Nanobody substitutions against a DUF5655 domain-containing protein

Target, a DUF5655 domain-containing protein from Flavobacteriaceae (possibly one domain of it): MKPAENYILDQPEPYKSILMHLQILIESTFPEVDLQFKWNIPFYYLEQKPFCYLNPSKKKGYVDVAFWASAHLTKYNEHLISENRKVVKSLRYYKLEDINEEILLTVLKEAHQLKGKGFYKKKD

Starting nanobody, numbered sequentially rather than by an antibody scheme: QLQLVESGGGLVQAGGSMRLSCAASGSIENYNMGWHRQAPGKQRELVAAILNTTTLYDDSVKGRFTISRDNTKNTVYLQMNSLKVEDTAVYYCARLGVSSGSGRYWGQGTQVTVSS

The predicted pose of the binder on its target:
């Protein structure tokens, strides 16, 4: 079992359930993604390029889905959280019921279409 | 080298029921197992998936299809009720969600044809 799967299975509730639901949705929608364990979190790659990552914060009580294509995202911006980060935007879930599949899938599909656009927007 | 073999497909009238089975040659425990389908001229699309006790369904099949698994038999099932002509497709079993270069596995598919 790979480190990312082990990491997810080892998480306490509600983080484990949130992470597993995110895992099943991402992997089933985009069967070609590769799950890796980078910077101590589950990290999805698409065609060997960064796609998105799953970042639980036990201190703050949520799980973030963060997008490598953040600078280029246009859909559901009102649901994307930036906080003190200059580039990274995320969808944030405190409990399993917070996962709105329509919003999540729409943002994931946009990010999928933006693969290869880079981390920063200045070249676009 | 995991092998996945689908069975249970065939011809069925609209409104009918059918159960698909996917026998795996190895363990499926703790893996994202799923059913995808491909209608003629369309992209392969998700139908249902199961990871441990978590399930996911495409909106077009919610309430009509049920995915389940038996880890002791290394088998995944898809119970399809209230079938519609739009459900006509080749149905593929898959084991997904593994790291780069590892075994994403697809079965050869089983045809489901729903006649009006």

Every complex described here is a computed model, and every outcome is a prediction rather than a measurement.

1. Q: Binder Ser99, in CDR3, only grazes target Asp34 and Leu35. How does S99G compare with the starting design, the first incumbent?
A: It ranks worse, and the model cannot place it reliably on the target. Such faint contacts do not explain the loss, though glycine may loosen the loop in this sequence context.

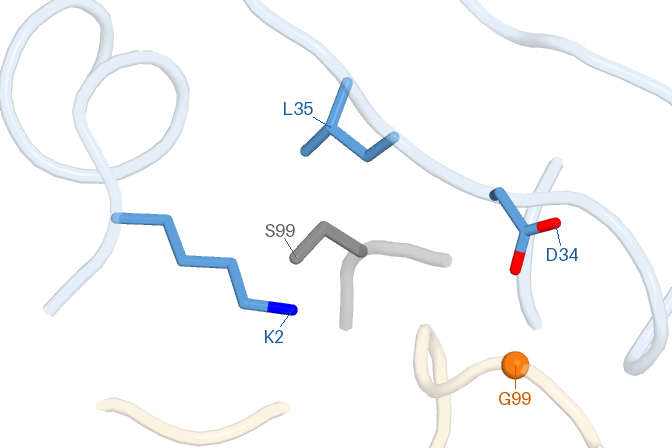
S99G overlaid on the incumbent's pose near target Lys2, Asp34 and Leu35, with the old side chain gray, the new one orange and target residues blue. Throughout, dashed lines are the polar contacts of just the one model drawn; the discussion ignores those that don't recur across predictions.

2. Q: In the binder's CDR2, Asn52 rests against target Met20 and Thr55 brushes Ile24. In its CDR3, Ser100 skims target Gln36, while Arg104 lies against target Glu32 and hydrogen-bonds to the Val33 backbone. What follows from N52Q/T55D/S100Y/R104F?
A: Predicted affinity is far lower, with no dependable pose. Removing a positive charge beside target Glu32 may contribute, but the four effects cannot be separated.

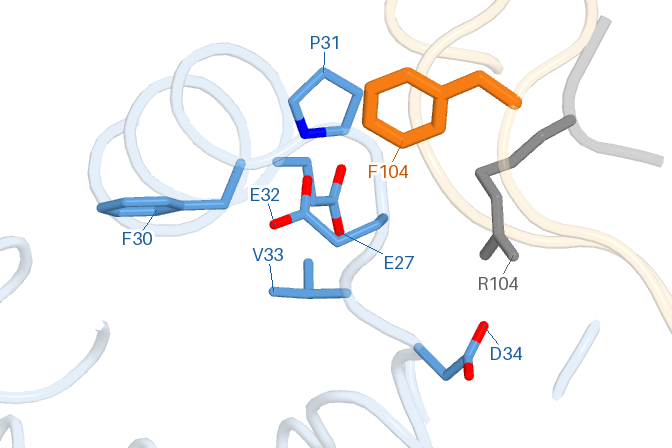
R104F overlaid on the incumbent's pose near target Pro31, Glu32 and Val33.

3. Q: Binder Thr54, in CDR2, contacts Ile24 on a target helix. In CDR3, Val98, Ser99 and Ser100 make only glancing contacts, around target Lys2, Glu5 and Val33 through Gln36. How does T54Y/V98S/S99G/S100R fare?
A: It ranks better and becomes the incumbent. Tyr54 lies against target Met20, while the substituted CDR3 residues still touch only lightly. Binder Asn32 and Leu96 gain packing against target Glu27 and Ser28, respectively. An aromatic ring plausibly covers the helix better than threonine, but no single substitution can take the credit. S99G, unfavorable alone, is carried forward with the rest.

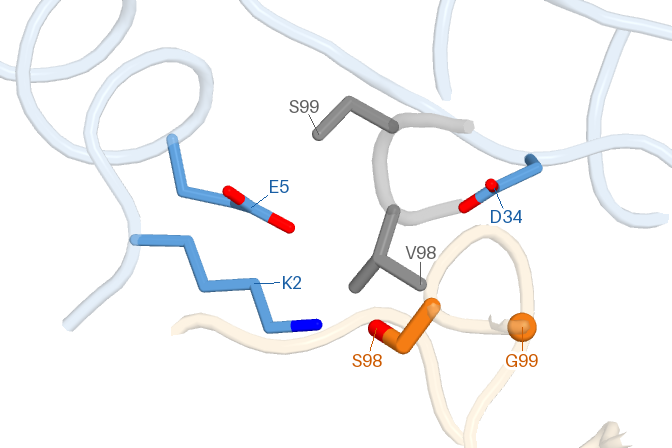
S99G and V98S near target Lys2, Glu5 and Asp34, with the old binder overlaid on the new pose.

4. Q: Binder Leu51, in CDR2, sits against Met20, Gln23 and Ile24 on the target helix. What does L51F do?
A: Predicted affinity is lower. Phe51 keeps target Met20 and Gln23 but loses Ile24. The packing just gained by binder Asn32 and Leu96 also disappears, although Ser98 adds a hydrogen bond to target Glu5. The phenyl ring may be too bulky to let its neighbors settle.

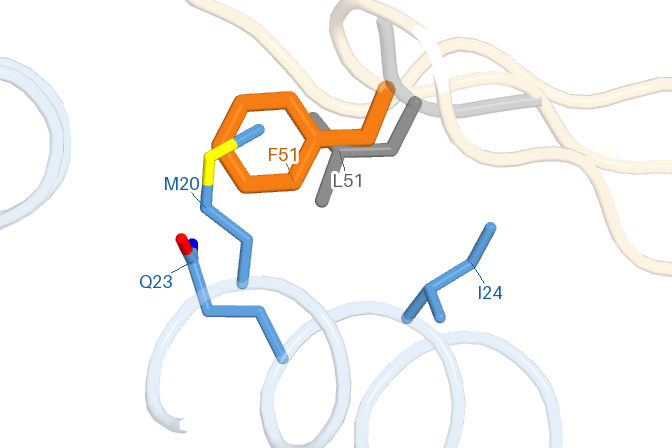
L51F beside target Met20, Gln23 and Ile24.

5. Q: The incumbent still has Leu51 on that helix, and its Arg100 lightly touches target Lys2 and Asp34. Where does L51H/R100S rank?
A: This candidate ranks better and takes over as incumbent. His51 retains leucine's packing partners and adds a hydrogen bond to target Gln23, while Ser100 has no lasting contact. Binder Asn32 gains a hydrogen bond to target Ser28, and Ser98 now packs against target Lys2 and bonds through its backbone to Glu5. Histidine's compact, polar ring probably suits a patch that mixes hydrophobic side chains with an amide, though R100S may also contribute.

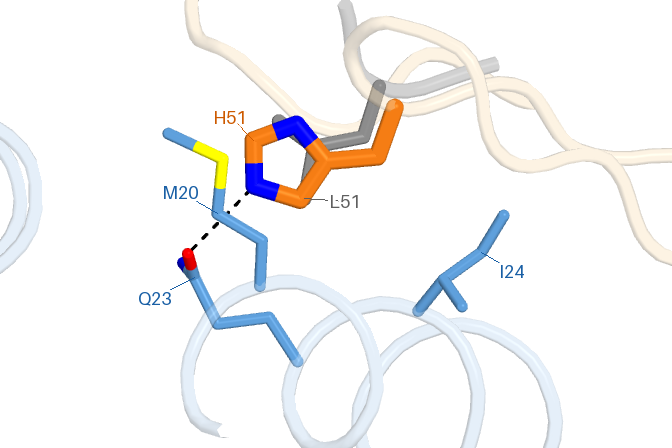
L51H beside target Met20, Gln23 and Ile24.

6. Q: Binder Gly101, in CDR3, just reaches target Asp34. What is the effect of G101L?
A: The candidate ranks far worse and has no reliable placement. So slight a contact cannot account for that. The loop may need glycine's small size or its access to unusual backbone angles.

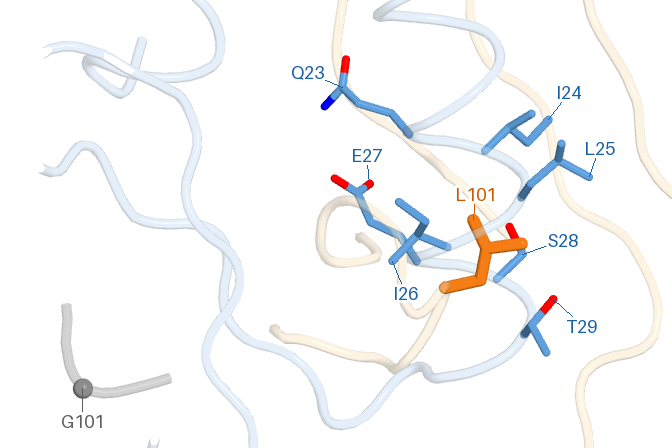
G101L overlaid on the incumbent's pose, with target Gln23 through Thr29.

7. Q: Binder Glu29, in CDR1, grazes target Met1, and Ser100 has no regular partner. His51 packs along the target helix and bonds to Gln23, while Ser98 contacts target Lys2 and bonds to Glu5. How does E29S/H51L/S98G/S100T compare?
A: It ranks worse. Leu51 keeps the packing without the Gln23 bond, Gly98 only brushes target Val33 and Asp34, and Ser29 and Thr100 make no steady contact. Binder Asn32 loses its bond to target Ser28, and His36 its contact with target Pro31. New links appear: hydrogen bonds from binder Asn30 to target Asn6 and from Gly99 to target Val33, and a salt bridge from Arg95 to target Glu5. These apparently fail to offset the losses.

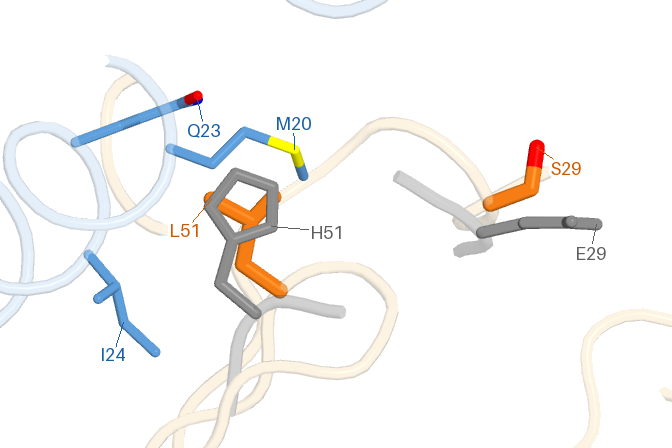
H51L and E29S, shown with target Met20, Gln23 and Ile24.

8. Q: Binder Tyr31, in CDR1, leans on target Glu5 and hydrogen-bonds to the Lys2 backbone, while His51 bonds to target Gln23. What happens with Y31D/H51L?
A: Predicted affinity is much lower. Asp31 puts a negative charge close to target Glu5, and Leu51 again packs without bonding. Binder Asn32 loses target Ile24 and Ser28, and Ser98 loses target Lys2, although Gly97 and Gly99 gain backbone bonds to target Lys2 and Val33. Charge repulsion is a likely cause, but Y31D is not tested alone.

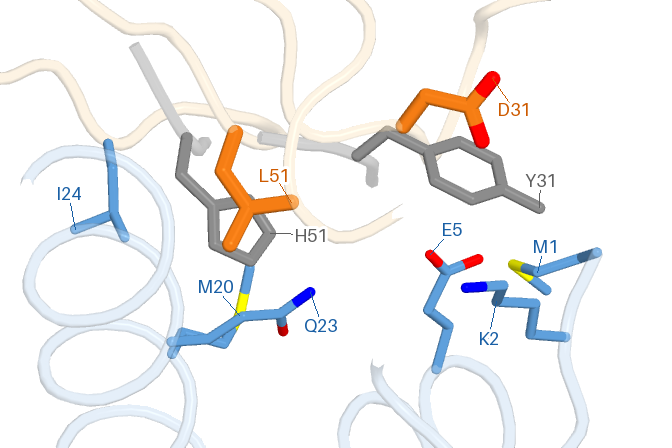
H51L and Y31D with target Lys2, Glu5, Met20, Gln23 and Ile24.

9. Q: Binder His51 and Ser98 hydrogen-bond to target Gln23 and Glu5, respectively. How does H51L/S98G do without other substitutions?
A: The pair ranks worse. Leu51 still covers target Met20, Gln23 and Ile24, but Gly98 merely skims target Glu5, Asp34 and Leu35. Together with candidate 7, this suggests that the polar contacts matter at one or both positions.

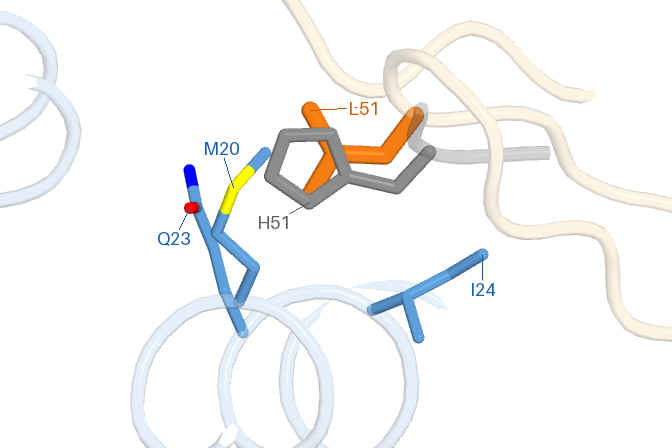
H51L beside target Met20, Gln23 and Ile24.

10. Q: Binder Asn30 in CDR1 touches target Met1 and Leu9, and Leu56 in CDR2 covers target Ile24 and Leu25. In CDR3, the Gly99 backbone bonds to target Asp34, and Gly103 has no steady partner. What comes of N30P/L56R/G99D/G103I?
A: It ranks far worse, and no convincing complex emerges. Arginine would bring charge to a hydrophobic patch, aspartate could repel target Asp34, and proline or isoleucine could distort a loop. Any of these might be responsible.

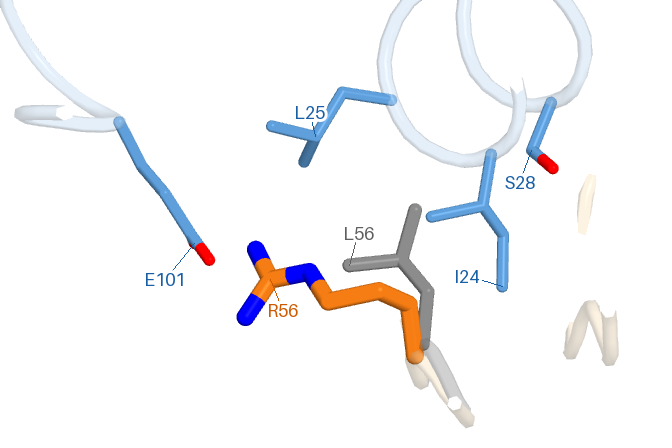
L56R overlaid on the incumbent's pose near target Ile24, Leu25, Ser28 and Glu101.

11. Q: Binder Gly101 makes only its marginal contact with target Asp34. How does G101K fare?
A: Predicted affinity is far lower. Lys101 finds no stable partner, and the binder loses both the Asn32 bond to target Ser28 and the Ser98 backbone bond to target Glu5. Since hydrophobic and charged replacements both do poorly, loop shape is the likelier constraint.

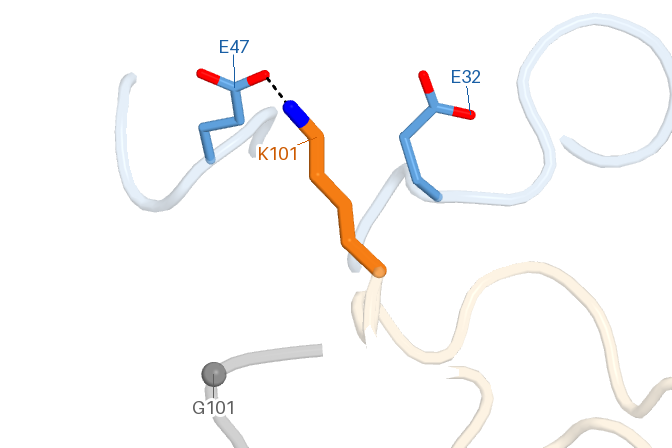
G101K with target Glu32 and Glu47, the old binder overlaid on the new pose.

12. Q: Binder Asn32, in CDR1, contacts target Ile24 and hydrogen-bonds to Glu27 and Ser28, while the Gly99 backbone bonds to target Asp34. Where does N32S/G99N land?
A: It ranks far worse, with its position on the target uncertain. Serine is probably too short to reproduce the amide's bonds, and a side chain at binder position 99 may disturb CDR3. Neither effect is isolated.

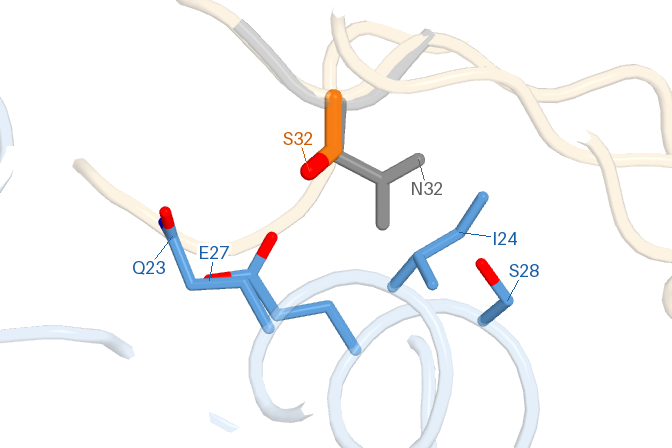
N32S overlaid on the incumbent's pose near target Gln23, Ile24, Glu27 and Ser28.

13. Q: In the incumbent, CDR3 residue Arg104 has no persistent contact with the target. What does R104L do?
A: Predicted affinity is much lower. Leu104 meets target Pro31 and His51 gains a bond to target Glu5, but binder Ser98 loses its Lys2 packing and its backbone bond to Glu5. The contacts at position 104 do not explain the drop. Arginine may support the loop's shape or complement the acidic target surface nearby.

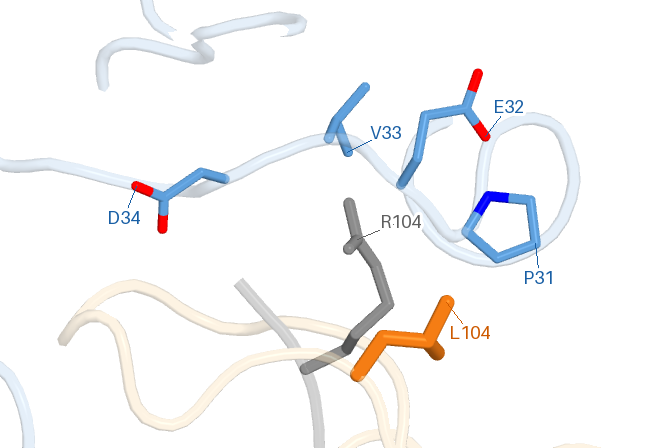
R104L beside target Pro31, Glu32, Val33 and Asp34.

14. Q: Binder Gly97, in CDR3, forms a backbone-to-backbone hydrogen bond with Leu35 on a target strand. How does G97M rank?
A: It ranks far worse and yields no trustworthy pose. Backbone pairing requires a close approach, which probably leaves no room for methionine.

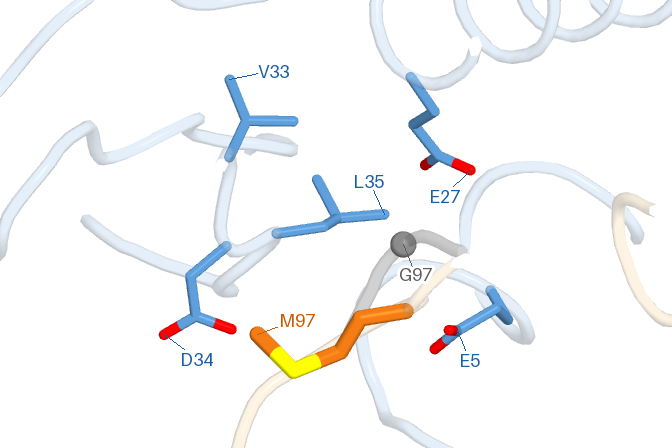
G97M with target Glu5, Glu27, Val33, Asp34 and Leu35.

15. Q: Binder Leu56 lies across target Ile24 and Leu25. What is the result of L56D?
A: Predicted affinity is far lower, and the model settles on no clear arrangement. Aspartate would give up hydrophobic packing and be costly to bury. Candidate 10, which puts the opposite charge here among other substitutions, is consistent with that reading.

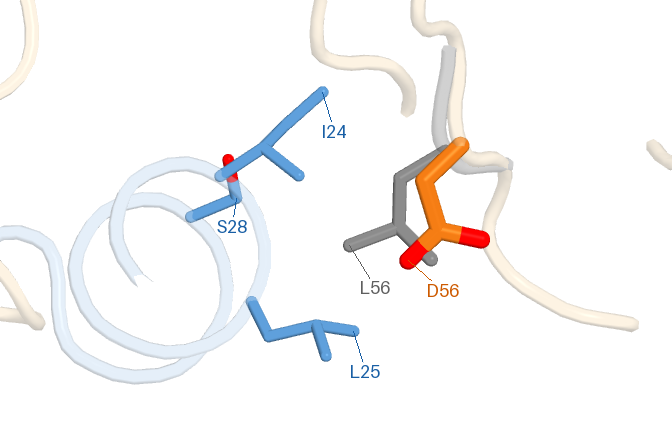
L56D overlaid on the incumbent's pose near target Ile24, Leu25 and Ser28.

16. Q: Binder Asn30 and Ser98 engage the target's N-terminal region, while Asn32 and His51 pack and hydrogen-bond along the target helix from Met20 to Ser28. What follows from N30G/N32P/H51Y/S98V?
A: The candidate ranks far worse and adopts a different pose. Gly30 has no steady contact, Pro32 and Tyr51 both rest on target Ser28, and Val98 grazes target Ser28, Thr29 and Leu105. Replacing several hydrogen-bonding residues at once probably removes what holds the binder in register.

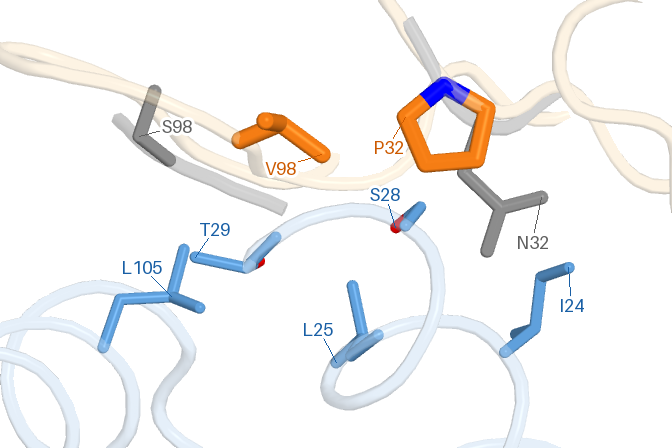
S98V and N32P with target Ile24, Ser28, Thr29 and Leu105, the old binder overlaid on the new pose.

17. Q: Binder Tyr54 contacts target Ser17 and Met20 and hydrogen-bonds to Ser17. What is the effect of Y54F?
A: Predicted affinity is higher, making this candidate the incumbent. Phe54 gives up the hydrogen bond but nestles among target Ser17, Met20, His21, Ile24 and Leu96. Binder Ser100 also gains a bond to the target Pro31 backbone. With no hydroxyl to satisfy, the ring can probably sit deeper in this largely hydrophobic patch.

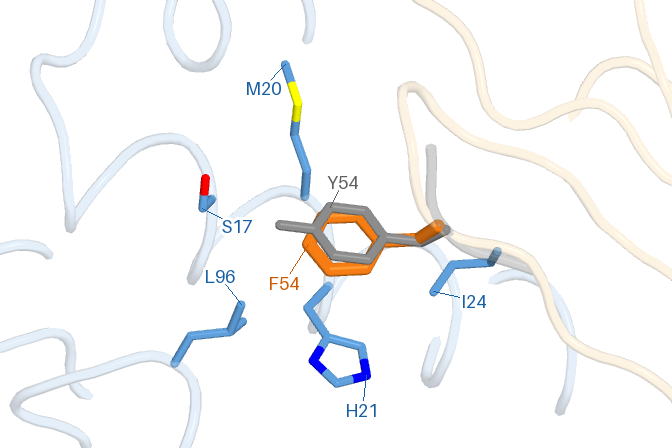
Y54F with target Ser17, Met20, His21, Ile24 and Leu96.

Candidate 17 is the best overall and ranks far better than the start, from which it differs by L51H/T54F/V98S/S99G.

Its sequence: QLQLVESGGGLVQAGGSMRLSCAASGSIENYNMGWHRQAPGKQRELVAAIHNTFTLYDDSVKGRFTISRDNTKNTVYLQMNSLKVEDTAVYYCARLGSGSGSGRYWGQGTQVTVSS

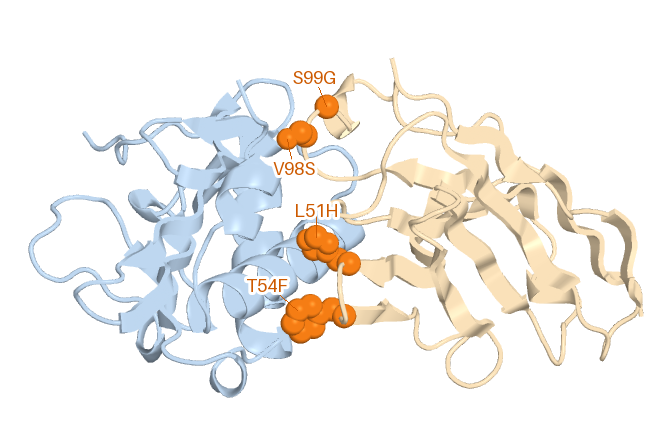
The whole final complex, with the target pale blue, the binder pale orange and side chains that differ from the start as orange spheres.

The predictions favor a binder that covers the target helix from Ser17 to Ser28 with hydrophobic side chains and well-placed polar ones. Binder position 54 does best with a nonpolar aromatic ring, and position 56 favors a hydrophobic residue such as leucine. Compact hydrogen-bonding residues appear to suit positions 51 and 32, with histidine facing target Gln23 and asparagine facing target Glu27 and Ser28. Binder Leu46, Ala49, Asn52 and Leu96 complete the packing on the helix, while framework His36 and Trp106 meet target Pro31.

In CDR3, the predictions favor small residues from Gly97 to Gly101. These allow close hydrogen bonding to target Pro31, Val33, Asp34 and Leu35, with binder Ser98 also reaching target Glu5. The changes to avoid on the binder are charge at 56, bulk at 97 or 101, a large ring at 51 and, probably, an acidic residue at 31. Arg104 is also best kept: like Gly101, it shows that a residue with little direct contact can matter greatly to predicted affinity.